The target is a periplasmic or exported protein from Gammaproteobacteria, possibly a single domain of it. A 121-residue nanobody is modelled against a site made mostly of strands and loops.

Target sequence: MKRVYWVLAFLFFSFQGIAASIQTVSKLQFGKQWAFNREEVMLDCRSDGALFVINPSTLMQYPLNDRATQLMVSNKVIATSLNKILLDDPEHSNQKMSIEPFQKAALALCDNTRDKK

Starting nanobody: EVQLVESGGGLVQPGRSLTLSCAASGFTISNTRMTWYRQAPGKQRELVAFIQRGTIMYADSVKGRFTISRDNAKNSIYLQMNSLRPEDTALYYCAAFLRPGGNPANAFDYWGQGTQVTVSS

Here is the predicted structure of the unmutated complex.
């Protein structure tokens, strides 16, 4: 049993098949990587692999990956363009902040639920 | 055939309560993300609340006044609406995030016809 490795990585306690497809994240957690014009958002990984950012106040969702964008543009879900909440990248003219850290965090939510029995 | 049938809407005075129901058929709601939306006249549709397994979320505009619940035996969800205000006036929709045939490529939100809630003095 790899109990030692889990003990060393015990930064989070919840692993018991909870409904963890949605997680709140904050500007404080991500520091300079924070990409959104809000202090907090929720990350969401849907069962089809679509990734969304959710405004926790209005529950509006914004696509984080190609699958979610496809759902939005084909009117299969109600969502709005991610650009409406993305900050401009101060270090790269005419670019938005990178969303890669948030895509990675959201995918981890599906790995947690998809890989469990 | 998949169906979602909303009911329980009506005309009520401010401060009163209503319970909306959404009966699902053609799929099992127990592991399906179920959502209440609403659309007021001249406004865009907005999400009100959703439930997925053990997770429940509410929009701030309804938090503390509305309660979503699920009855797996009746294959139904409910929206208990307390302390109703004129700004809650809207057509209320139930929606389900479905994957026909279990195929991720076919996933979509399916929703019903809606039930009207009117809150007026």

The target's site combines hydrophobic residues (I22, M42, L59, V77, I78) with charged ones (D44, R46, D48, K76). Numbering runs sequentially along each chain, not by an antibody scheme. Every structure and binding outcome here is computed rather than measured. Each variant is compared with the parent sequence, the best design up to that point.

Does R99→I in CDR3 increase binding, decrease it or leave it unchanged? Predicted binding increases greatly. Arginine rests against target S47 and hydrogen-bonds to its backbone. Isoleucine gives up that bond but touches both S47 and D48, suggesting that a compact, branched side chain fits this loop better. I99 joins the parent sequence.

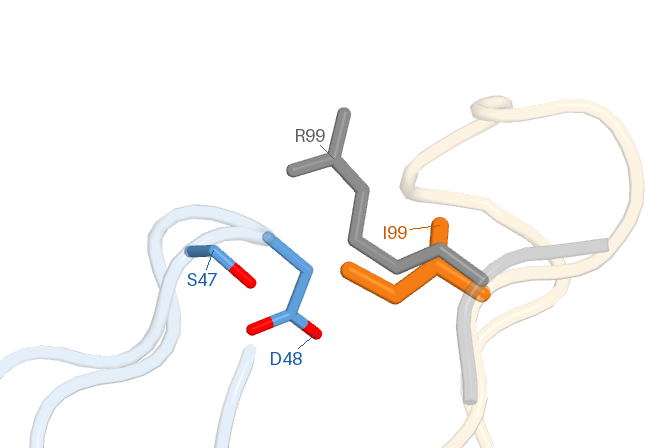
R99→I beside target S47 and D48, with the old side chain gray, the new one orange and target residues blue. Each close-up shows one of several predicted models, with close polar atoms joined by dashes; some don't hold up in repeat predictions, and the text doesn't count them.

Would R33→V in CDR1 mature affinity? No, predicted affinity erodes sharply. Arginine forms a salt bridge with target D44, despite lying against the like-charged R46. Valine has neither the reach nor the charge for that bridge, which may be why the nanobody can no longer be placed reliably.

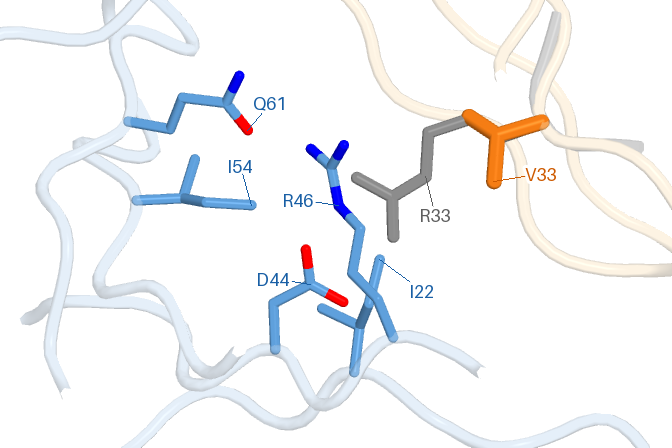
R33→V, overlaid on the parent's pose, near target D44 and R46.

Is D109→E in CDR3 likely to gain or lose affinity? It is predicted to lose. Both acids make a backbone hydrogen bond with target K76 and sit against V77, so the contacts don't explain the cost of the longer side chain.

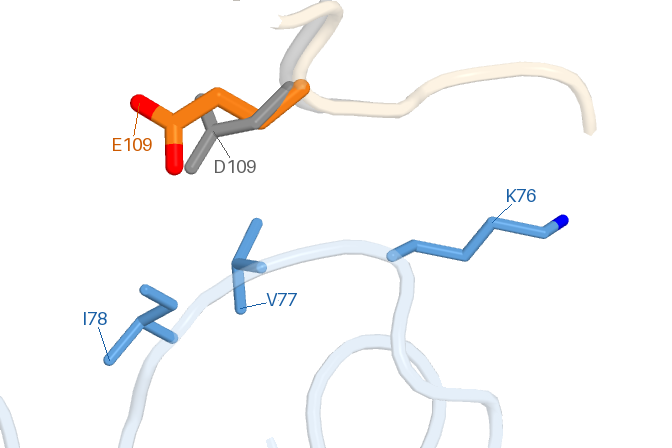
D109→E beside target K76, V77 and I78.

Does F108→W in CDR3 improve or worsen binding? It worsens modelled binding. Either ring leans on target K76, but binder R33 loses its packing against target R46, and binder F97 leaves target L71. The larger ring may be harder to accommodate.

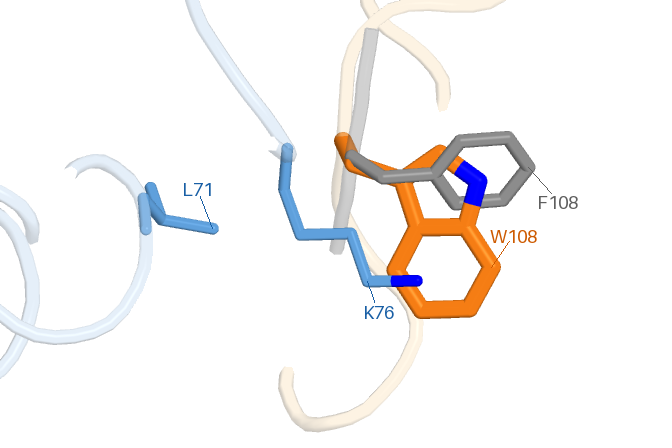
F108→W with target L71 and K76.

How does R53→K in CDR2 change affinity? Predicted affinity stays about level, and the parent sequence keeps arginine. A hydrogen bond to the backbone of target A19 gives way to a glancing contact with T113, so that bond seems to contribute little.

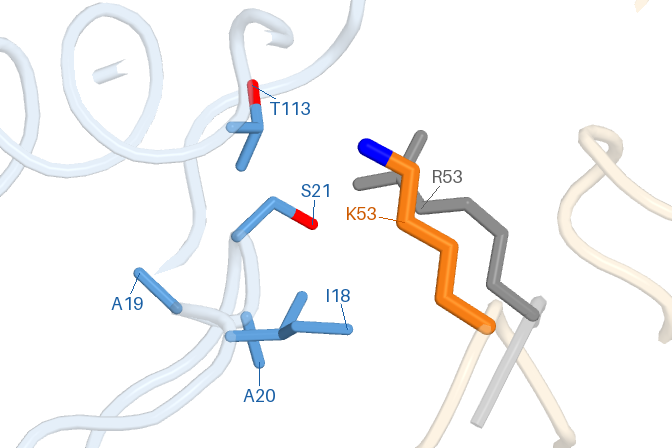
R53→K near target A19, S21 and T113.

Would you expect F97→D in CDR3 to destabilise the complex? Yes, severely, according to the prediction. Phenylalanine lies against target R46, D48, L71 and V77. Aspartate trades all that for a salt bridge with R46, while binder I99 loses touch with target D48. One charge pair apparently cannot replace the ring's broad packing.

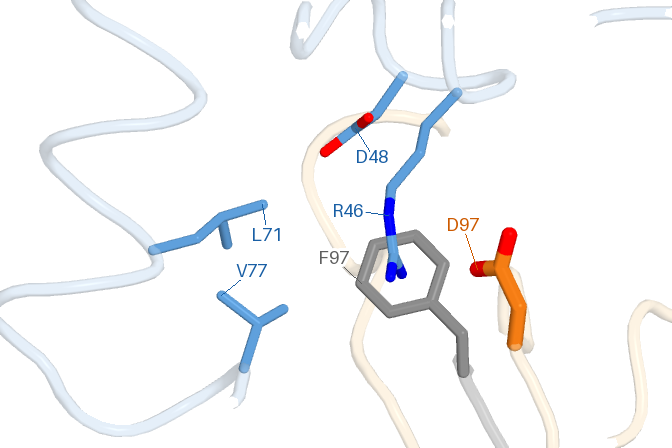
F97→D among target R46, D48, L71 and V77.

Is binding higher, lower or unchanged with R33→Q/A105→E, in CDR1 and CDR3? It is predicted to be far lower, with no dependable bound arrangement. Neutral glutamine cannot keep the salt bridge to target D44, whereas binder A105 only grazes target R67 in the parent. Position 33 is the likelier cause, though neither mutation is tested alone.

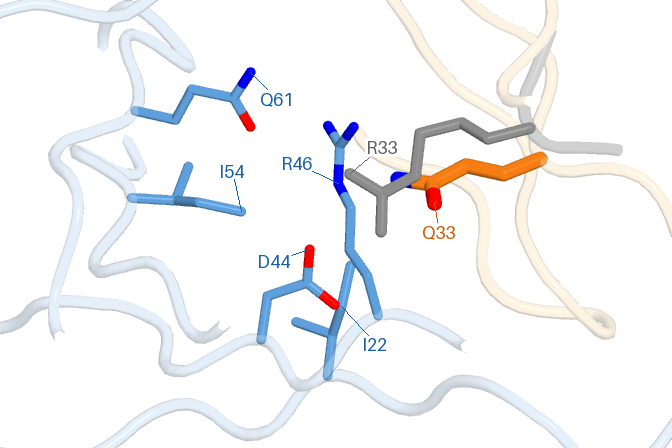
R33→Q near target D44, R46 and Q61.

Does R33→L/Y58→W, in CDR1 and CDR2, count as affinity maturation? No, computed affinity falls steeply, and the binding geometry becomes uncertain. Binder Y58 only brushes target P56 and L59 in the parent. Leucine's inability to pair with target D44 is a plausible cause, but the tryptophan could contribute.

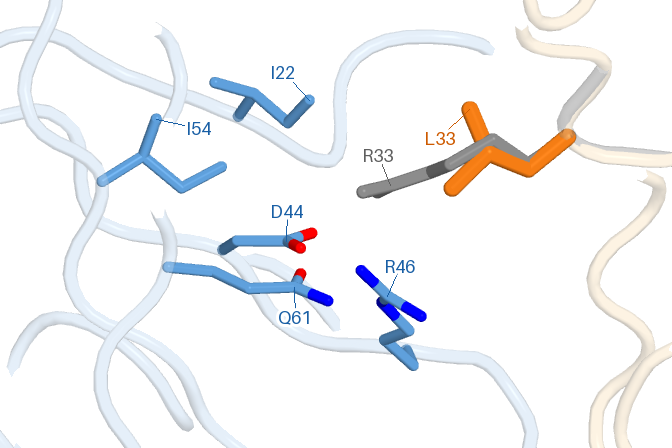
R33→L, superimposed on the parent's pose, with target D44 and R46.

Should M57→L/I99→Y, in CDR2 and CDR3, gain or lose affinity? A large loss is predicted. Leucine keeps methionine's contacts with target M42 and L59 and adds I22. Tyrosine keeps the packing on target S47 and D48 and adds hydrogen bonds to both. Binder D109 also gains a salt bridge with target R46, although binder F50 loses target L59. These mostly richer contacts don't account for the drop.

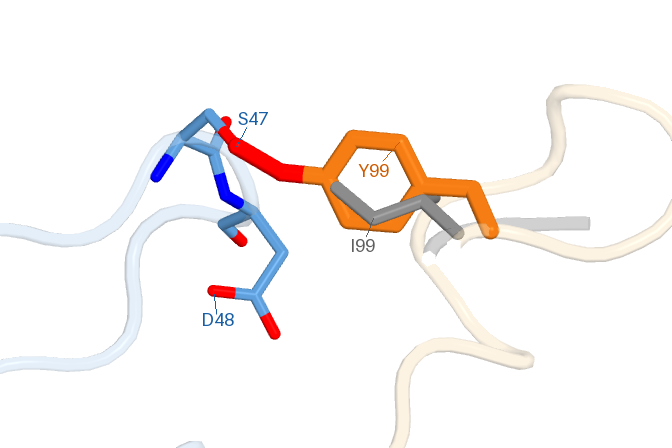
I99→Y beside target S47 and D48.

Does R33→W help or hurt binding? It hurts predicted binding badly, and no convincing complex emerges. Tryptophan offers bulk but no positive charge for target D44, so size alone appears unable to stand in for arginine.

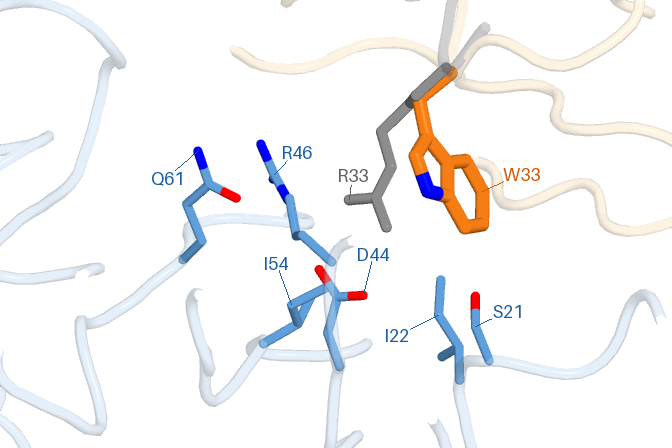
R33→W, laid onto the parent's pose, near target I22, D44 and R46.

What does I99→L/A107→N in CDR3 do to affinity? It lowers predicted affinity greatly. Asparagine adds a hydrogen bond to target D48, which alanine simply rests against, but leucine loses isoleucine's steady hold on target S47 and D48. Binder D109 gains a salt bridge with target R46, while binder R33, F97 and P104 lose contacts with target R46, L71 and R67, respectively. Together, the mutations may shift how the loop sits.

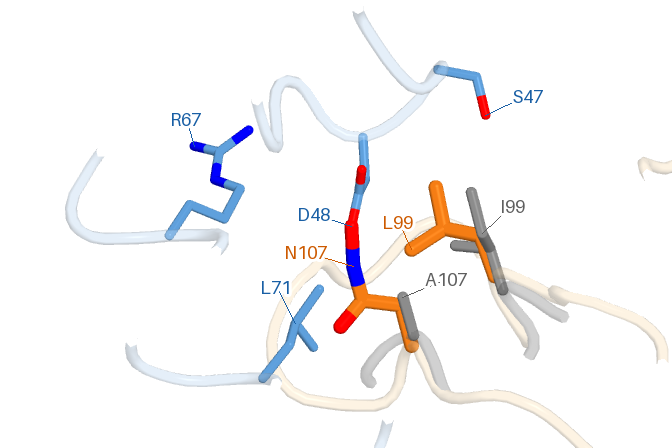
I99→L/A107→N with target S47, D48, R67 and L71.

Is F108→D likely to destabilise the complex? Yes, the modelled complex is much weaker. Aspartate still touches target K76 but forms no salt bridge with it. Binder F97 loses target L71 and V77, and binder R33 stops packing against target R46, hinting that position 108 influences how other side chains settle.

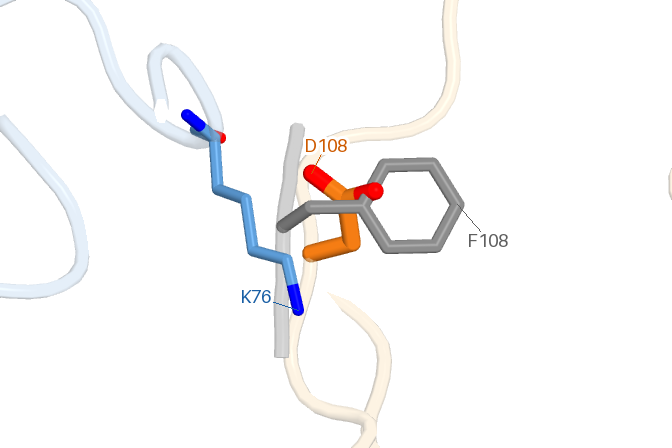
F108→D beside target K76.

Does binding rise, fall or hold with Q52→V in CDR2? Predicted binding rises. Glutamine skims target S21, while valine skims I22. A small nonpolar group may suit that hydrophobic neighbour, though such light contacts are thin evidence. V52 enters the parent sequence.

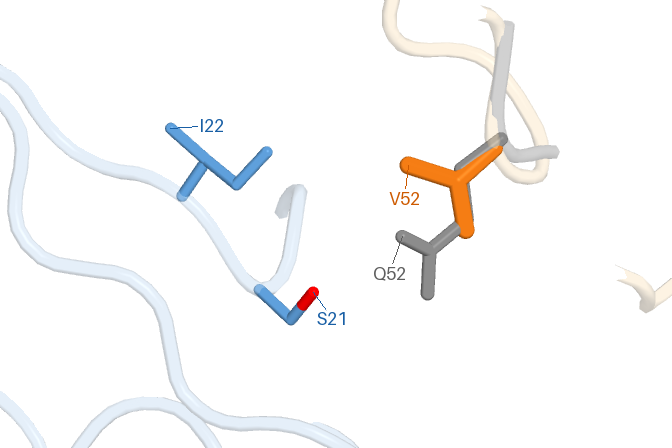
Q52→V near target S21 and I22.

With V52 in place, would F108→W mature affinity? No, predicted affinity erodes again. Tryptophan keeps the contact with target K76, and this time nothing is lost elsewhere, so the contact losses seen earlier cannot be the whole explanation.

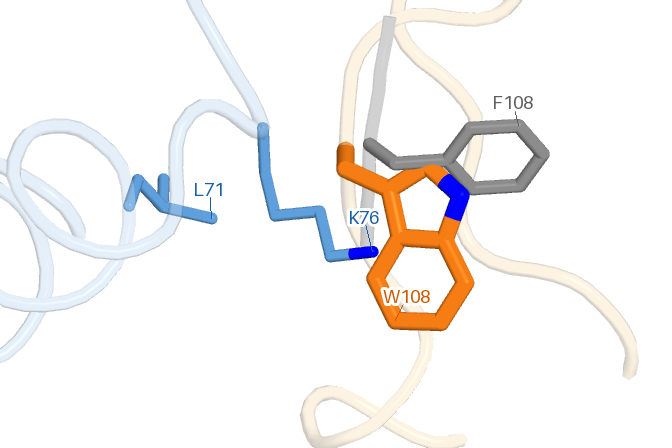
F108→W alongside target L71 and K76.

Is R33→K/F108→V more likely to gain or lose affinity? It is expected to lose heavily, with no trustworthy docked position. The mutations alter both the partner of target D44 and the residue lying on target K76. Lysine keeps the charge but may lack arginine's reach and hydrogen-bonding geometry, although its effect cannot be separated from valine's.

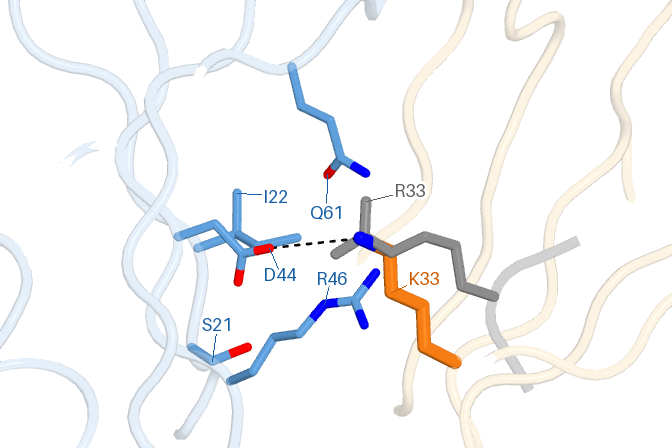
R33→K near target D44, R46 and Q61.

Is binding better or worse with M57→A/F108→R? It is predicted to be better, and both mutations pass into the parent sequence. Alanine keeps target L59 but gives up M42, arginine takes over the packing on target K76, and binder V52 now settles against target I22. Arginine's long stem may substitute for the ring despite the nearby positive charge, or alanine may give CDR2 room to adjust. The credit belongs to the pair.

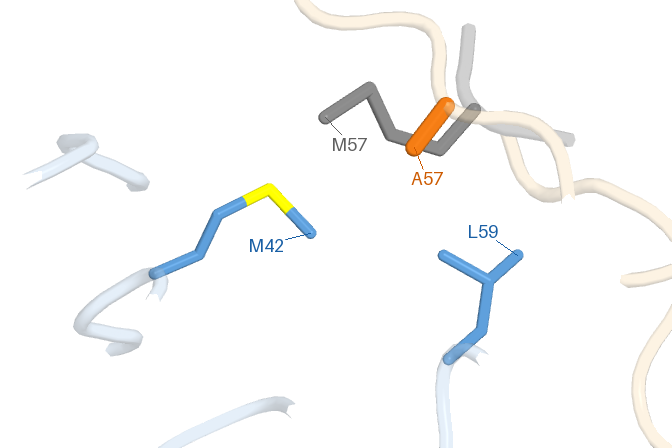
M57→A beside target M42 and L59.

How does affinity respond to A105→K in CDR3? The prediction hardly moves, so the mutation is not kept. Alanine lightly touches target R67 and K76, while lysine hydrogen-bonds to K76 through its own backbone. The new side chain itself seems to add little.

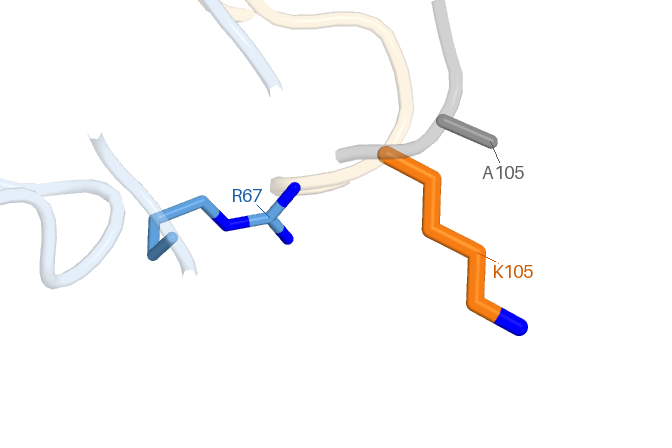
A105→K near target R67.

Would T32→S in CDR1 destabilise the complex? No, predicted stability is about the same, and the parent sequence stands. Neither residue has a lasting contact with the target. Binder R45 loses its contact with target I78 at no evident cost.

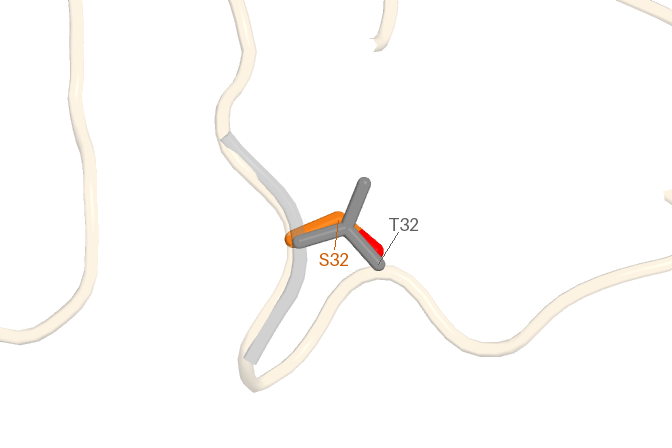
T32→S, with no target residue close enough to draw.

The best design carries Q52→V/M57→A/R99→I/F108→R. It has a confidently modelled interface and is predicted to bind far better than the start.

Final nanobody: EVQLVESGGGLVQPGRSLTLSCAASGFTISNTRMTWYRQAPGKQRELVAFIVRGTIAYADSVKGRFTISRDNAKNSIYLQMNSLRPEDTALYYCAAFLIPGGNPANARDYWGQGTQVTVSS

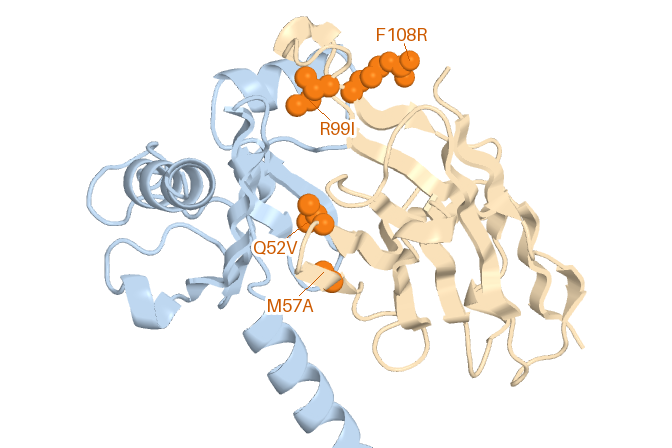
The final complex, with the target pale blue, the nanobody pale orange and side chains that differ from the start as orange spheres.

For this target, the predictions favor a binder with arginine at 33 to pair with target D44, and phenylalanine at 97 to span target R46, D48, L71 and V77. They prefer isoleucine at 99 against the target's S47–D48 loop, valine at 52 beside target I22, and aspartate over glutamate at 109. Alanine at 57 and arginine at 108 are favored together. Other contacts are present but untested by mutation: binder Y37, R45 and W111 gather around target I78, binder L47 and F50 cover the patch around target L59, and binder D60 hydrogen-bonds to target S57.

The predictions argue against replacing binder R33, putting aspartate at 97 or 108, or enlarging 108 to tryptophan. They also caution against chasing extra hydrogen bonds and salt bridges, especially where existing packing is lost in the exchange.